Fitting a nanobody to an IS30 family transposase

A tyrosine on one of the target's helices offers a binder a broad aromatic ring, with isoleucines and valines nearby. The target is a protein annotated as an IS30 family transposase or inactivated derivative, possibly a single domain of it, and the binder is a nanobody. All structures and binding effects here come from computer models, and none has been tested experimentally.

Target sequence: MNKFFDLDNRKKLQFLLSDGFSLTIIQKKLNITRSILYTELKRGLTAEEYQNRQYVKYSPVKAIVSEIKKYVGEDSWDVVKEACYEKRDL

Starting nanobody: EVQLVESGGGLVQPGGSLRLSCAASGRTDDIIFMGWFRQAPGQEREFVALIVSSSGRTDYSDSAKGRFTISRDNAKNTVYLQMNSLKPEDTGVYFCAASSLETVPPLYWGQGTQVTVSS

Residues are numbered sequentially along each chain, without an antibody numbering scheme. The tyrosine is the target's Tyr71, and the nanobody meets it with framework Phe37 and with Pro106 and Leu107 of its CDR3 loop. Each design mutates the parent sequence, meaning the best nanobody so far, and is compared with it.

The first design combines Glu102→Asp and Pro106→Asp. Glu102 grazes the target's Asp6 and Leu7, while Pro106 rests against its Glu67, Ile68 and Tyr71. The result is a poorer predicted binder, with no reliable bound arrangement to inspect. A negative charge beside Glu67 may be unwelcome, though either mutation could be responsible.

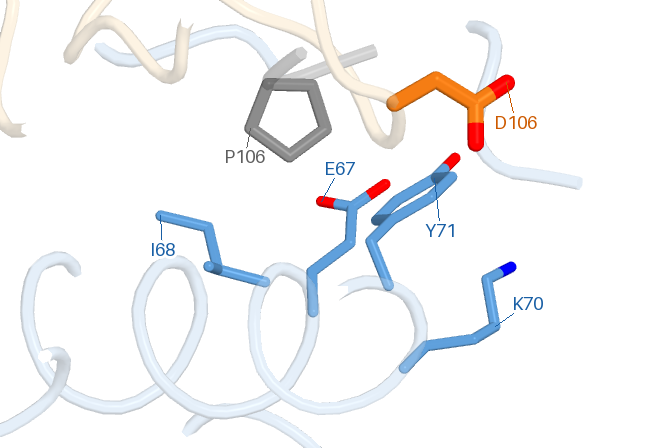
Pro106→Asp overlaid on the parent's pose near target Glu67, Ile68 and Tyr71, with the old side chain gray, the new one orange and target residues blue. The close-ups each come from a single predicted structure, whose polar contacts are dashed; the text counts only contacts that most of the models share.

Next come Asp59→Gly and Val104→Ala. Asp59, in CDR2, lightly touches the target's Asp75, Ser76 and Val79, and Val104 meets its N-terminal loop at Asn2, Lys3 and Asp6. This design is a far better predicted binder and becomes the parent sequence. Ala104 adds target Phe5 to its contacts, and the binder's Glu102 gains a backbone hydrogen bond to Leu7. The smaller alanine may let the loops settle together, while glycine removes an acid near Asp75.

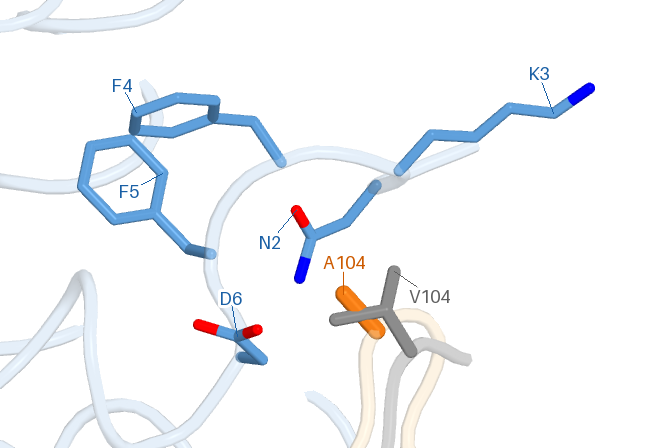
Val104→Ala beside target residues Asn2 through Asp6.

Glu102→Tyr then changes the residue making that backbone bond. Predicted binding is about the same, so the parent stays. The tyrosine lies against target Leu7 and the bond shifts to the binder's Leu101, but binder Val52 loses target Val79, so gains and losses may cancel.

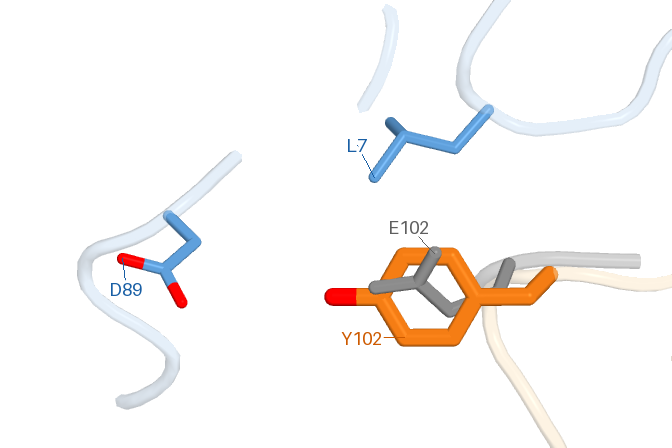
Glu102→Tyr near target Leu7 and Asp89.

Glu102→Tyr returns alongside Ser99→Phe and Thr103→Arg. Ser99 only brushes the target's Ile68, as Thr103 does its Phe5 and Asp6. Together they give a better predicted binder, and all three are carried forward. Phe99 reaches Ile64 and Ile68, Tyr102 meets Leu7 and Asp8, and Arg103 skims Asp6. Since tyrosine alone changed little, a ring covering the isoleucines is a plausible explanation, though it is not isolated here.

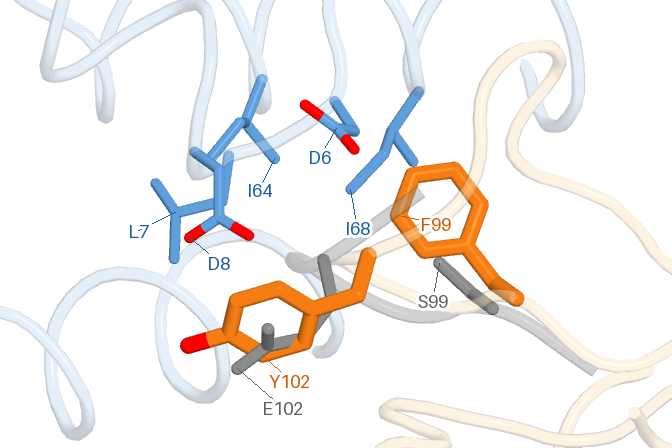
Glu102→Tyr and Ser99→Phe with target Leu7, Asp8, Ile64 and Ile68.

Ile32→Val, Phe99→Leu and Tyr102→Glu alter a CDR1 contact with target Lys87 and both newly added rings. The combination is expected to be a weaker binder. Val32 picks up Ala83 and Cys84, but Leu99 misses Ile64 and Glu102 sits close to Asp8. Reduced hydrophobic cover and charge repulsion could both contribute.

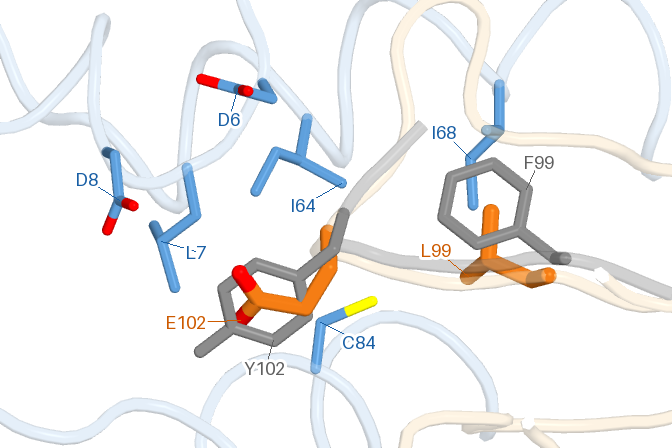
Tyr102→Glu and Phe99→Leu with target Asp8, Ile64 and Ile68.

Another design makes Leu50→Tyr, Arg57→Asp and Leu107→Lys. Leu50 nestles among the target's Val72, Ser76 and Val80, Arg57 touches Val79 and forms a salt bridge with Glu82, and Leu107 leans on Tyr71. Here the binder is expected to be much weaker. Tyr50 loses Val72 and Asp57 gives up the salt bridge, while Lys107 still reaches Tyr71. Placing polar groups along a largely greasy surface probably adds to the cost.

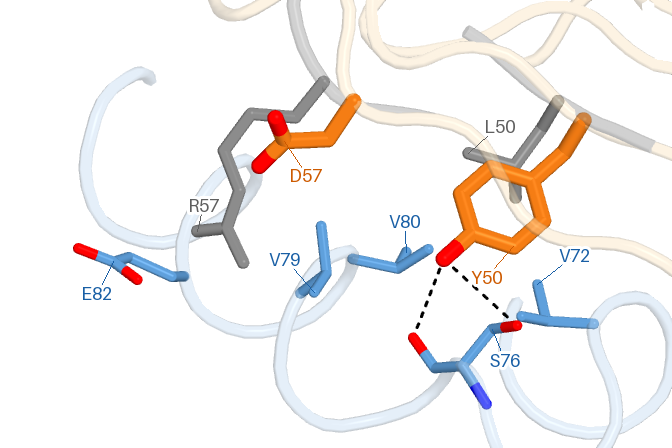
Leu50→Tyr and Arg57→Asp with target Val72, Val79, Val80 and Glu82.

Phe33→Ala removes a ring that contacts the target's Ile68, Val72 and Val80, and Ser53→Trp enlarges a residue with no lasting contact. The design is a comparable predicted binder, and the parent is kept. Neither new side chain holds onto the target. The binder's Phe99 gains Tyr71 and Pro106 gains Ile68, which may compensate, but the contacts do not fully explain this tolerance.

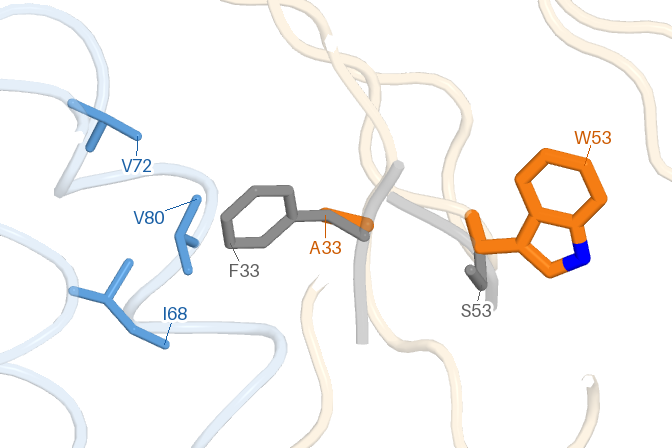
Phe33→Ala and Ser53→Trp with target Ile68, Val72 and Val80.

Leu101→Ile changes a CDR3 residue that touches the target's Leu7, Ile64 and Lys87 and bonds to the Leu7 backbone. It yields a better predicted binder and becomes the parent sequence. Ile101 keeps those interactions and also reaches Leu90, although the binder's Phe99 lets go of Ile64. Branching closer to the backbone may suit this spot, where the target's two ends come together.

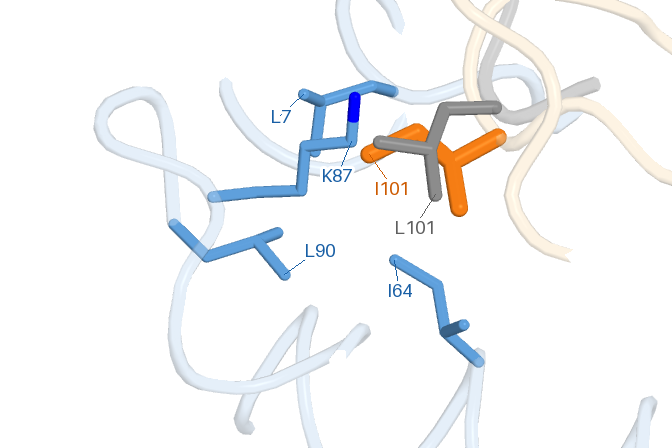
Leu101→Ile among target Leu7, Ile64, Lys87 and Leu90.

Pro105→Val replaces a proline resting against the target's Met1. A far poorer predicted binder results. Valine only grazes Met1 and Asn2, the backbone bond from Ile101 to target Leu7 disappears, and binder Phe33 loses target Val72. Such distant effects suggest that proline's rigid ring sets the shape of CDR3.

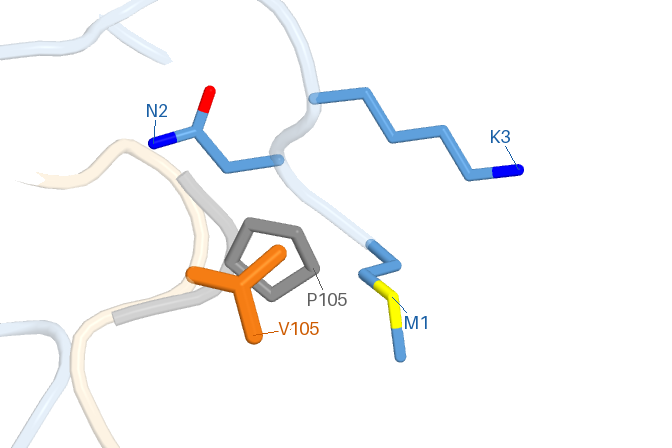
Pro105→Val near target Met1, Asn2 and Lys3.

Leu50→Gly removes the side chain lying among target Val72, Ser76 and Val80. This variant is expected to be a much weaker binder. Glycine makes no lasting contact, and the binder's Phe33 loses Ile68. The mutation probably leaves a hollow in the hydrophobic interface.

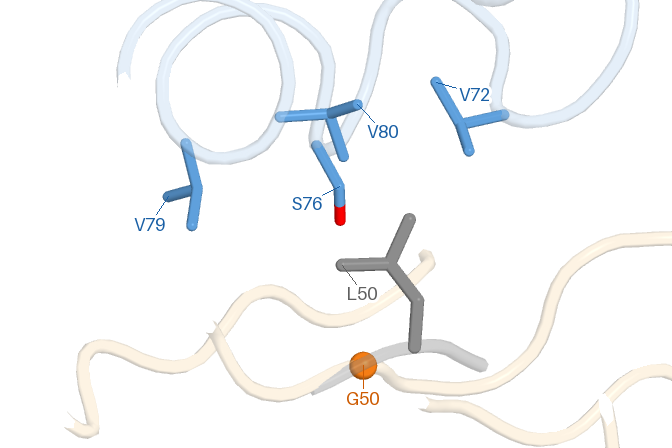
Leu50→Gly opposite target Val72, Ser76, Val79 and Val80.

Asp30→Ser, Phe33→Arg and Gly59→Trp arrive together. Asp30 brushes target Lys87, Phe33 covers Ile68, Val72 and Val80, and Gly59 skims Ser76 and Val79. The design is a far poorer predicted binder, and its position on the target is uncertain. A buried charge at 33 or crowding at 59 could each explain it.

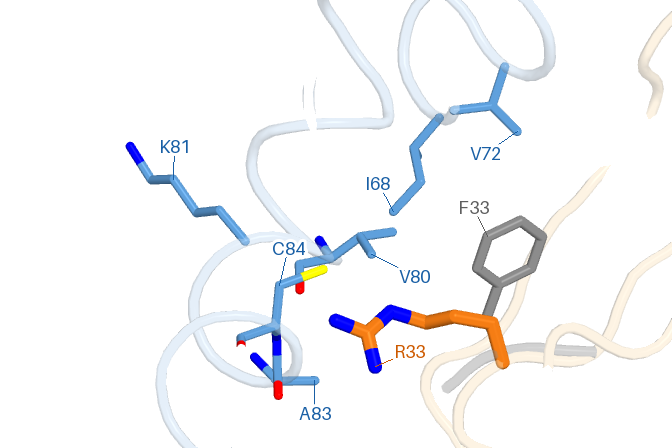
Phe33→Arg overlaid on the parent's pose near target Ile68, Val72 and Val80.

Phe99→Glu, Pro106→Phe and Leu107→His rework the contacts with one target helix, where Phe99 touches Ile68 and Tyr71, Pro106 touches Glu67, and Leu107 touches Tyr71. The outcome is a much poorer predicted binder. Phe106 finds Tyr71 and Val72, but Glu99 keeps only Ile68, His107 loses contact, and Ile101 parts from Leu7. An acid on a nonpolar patch and a reshaped loop are both plausible causes.

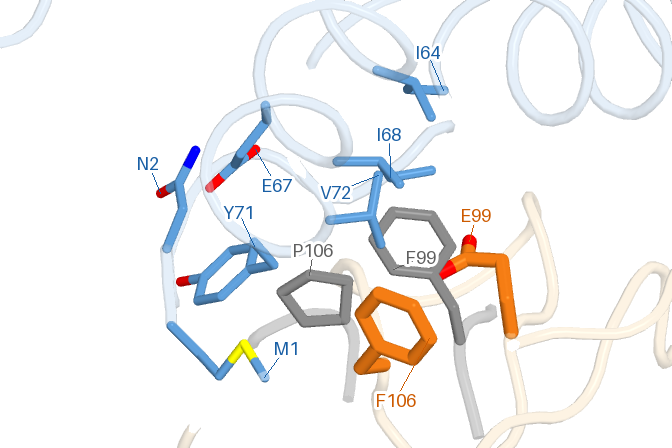
Pro106→Phe and Phe99→Glu with target Glu67, Ile68, Tyr71 and Val72.

Phe99→Ala, Ile101→Leu and Leu107→Ile revisit the ring on target Ile68 and Tyr71, the link to Leu7, and another Tyr71 contact. The binder is expected to be weaker. Leu101 and Ile107 keep their partners, while Ala99 has none. Losing the ring likely matters, though leucine at 101 has already been modeled as less favorable than isoleucine.

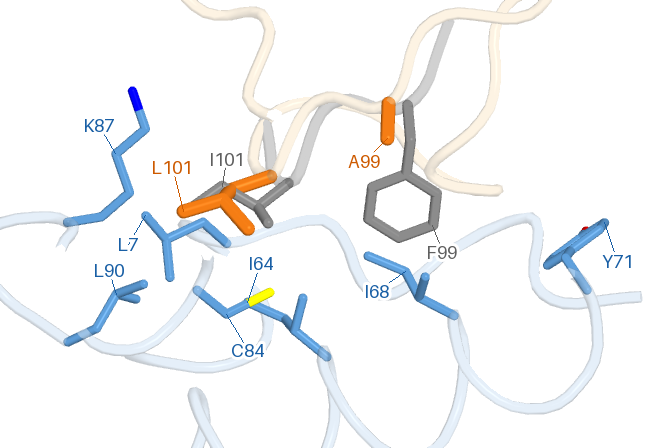
Ile101→Leu and Phe99→Ala with target Leu7, Ile68, Tyr71 and Leu90.

Pro105→Thr puts a small polar residue where proline meets target Met1. It is a far poorer predicted binder. Threonine just brushes Asn2, and although the binder's Ala104 gains a hydrogen bond to Asn2, the Ile101–Leu7 bond and the Phe33–Val72 contact vanish. These losses match those with valine, again pointing to loop shape.

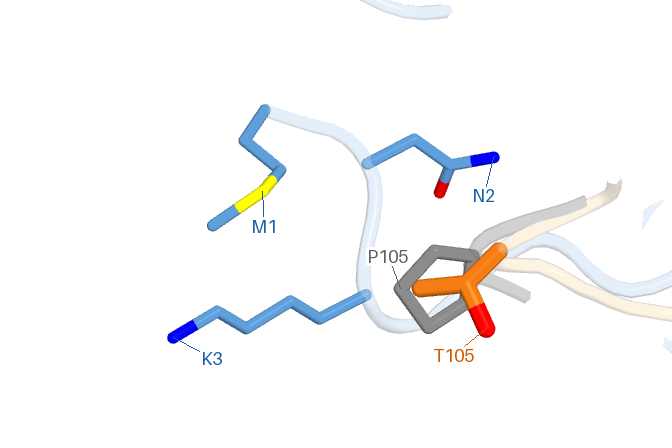
Pro105→Thr near target Met1, Asn2 and Lys3.

Phe99→Pro changes only the residue covering target Ile68 and Tyr71. The nanobody is expected to be a much weaker binder. Proline scarcely reaches Ile68, and the binder's Ile101 loses both Lys87 and its bond to Leu7. Besides removing the aromatic surface, proline may bend the start of CDR3 unfavorably.

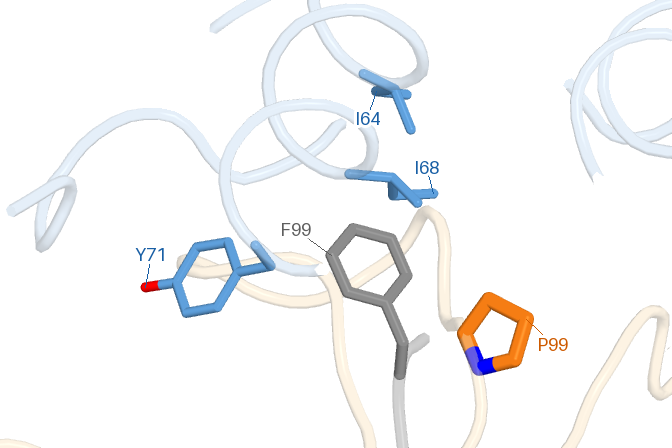
Phe99→Pro near target Ile64, Ile68 and Tyr71.

Val52→Leu, Pro105→Trp and Pro106→Tyr enlarge residues that contact the target's Val79 and Val80, Met1, and Glu67, respectively. This is a far poorer predicted binder, for which no dependable pose emerges. Replacing both prolines with bulky aromatics may disrupt CDR3, though there are no contacts to confirm it.

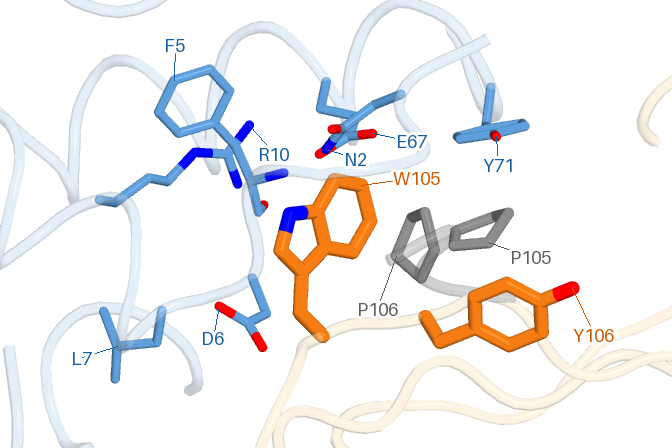
Pro105→Trp and Pro106→Tyr overlaid on the parent's pose near target Asn2, Phe5, Glu67 and Tyr71.

The next mutations are Leu50→Phe, Tyr102→Leu and Arg103→Ile. Leu50 contacts target Val72, Ser76 and Val80, Tyr102 now touches Leu7 and hydrogen-bonds to Asp89, and Arg103 grazes Asp6. They make a poorer predicted binder. Phe50 trades Val72 for Val79, Leu102 keeps only Leu7, and Ile103 still skims Asp6. The missing hydrogen bond or a worse fit at 50 could be responsible.

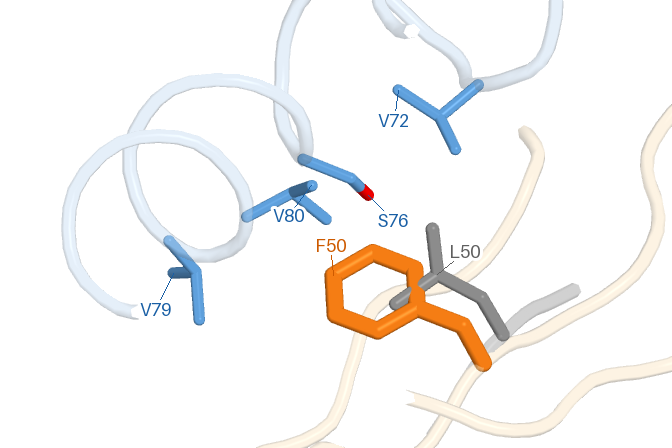
Leu50→Phe opposite target Val72, Ser76, Val79 and Val80.

Pro105→Trp, on its own, offers target Met1 a larger ring. The design is expected to be a far weaker binder. Tryptophan does contact Met1, yet the Ile101–Leu7 bond and the Phe33–Val72 contact are lost once more. Touching Met1 appears insufficient without proline's backbone constraint.

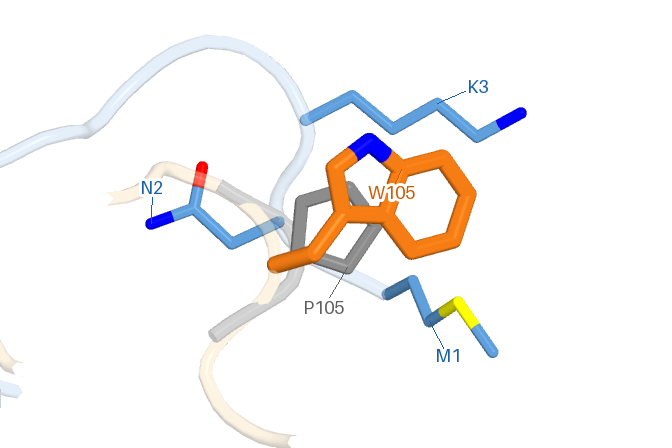
Pro105→Trp near target Met1, Asn2 and Lys3.

The best design overall carries Asp59→Gly, Ser99→Phe, Leu101→Ile, Glu102→Tyr, Thr103→Arg and Val104→Ala. It is a far better predicted binder than the starting nanobody, with a confidently modeled interface.

Final nanobody: EVQLVESGGGLVQPGGSLRLSCAASGRTDDIIFMGWFRQAPGQEREFVALIVSSSGRTGYSDSAKGRFTISRDNAKNTVYLQMNSLKPEDTGVYFCAAFSIYRAPPLYWGQGTQVTVSS

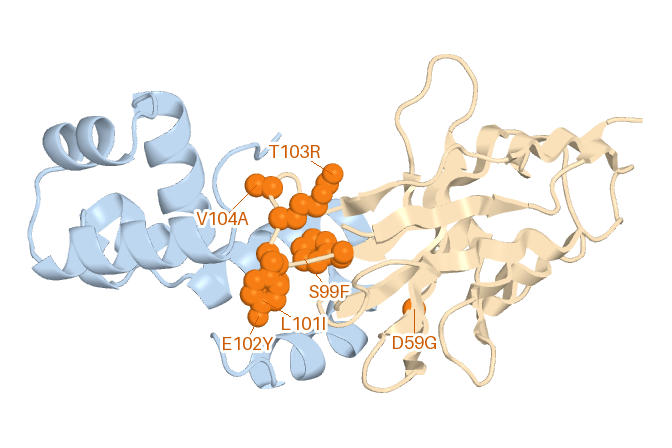
The final complex, with the target pale blue, the binder pale orange and side chains that differ from the start shown as orange spheres.

The predictions favor hydrophobic cover for the target's Ile68, Tyr71, Val72, Val79 and Val80. In this nanobody, that means leucine at 50 and phenylalanine at 99, supported by Phe37, Phe47, Val52 and Leu107. Phe33 shares this surface but appears less essential.

They also favor a CDR3 shaped to reach both ends of the target. Isoleucine at 101 links Leu7, Ile64, Lys87 and Leu90 and makes a backbone bond to Leu7, while proline at 105 seems to hold that arrangement. Small residues at 59 and 104 are favored as a pair. Tyrosine at 102 can bond to Asp89, though it brings no clear gain alone.

The changes to avoid, according to the models, are replacing Pro105, stripping Leu50 of its side chain and putting proline at 99. With less certainty, because they come only in combinations, the same goes for aromatics at 50, replacements for Pro106, charges on the hydrophobic patch, and acids facing the target's Asp8, Glu67 or Glu82.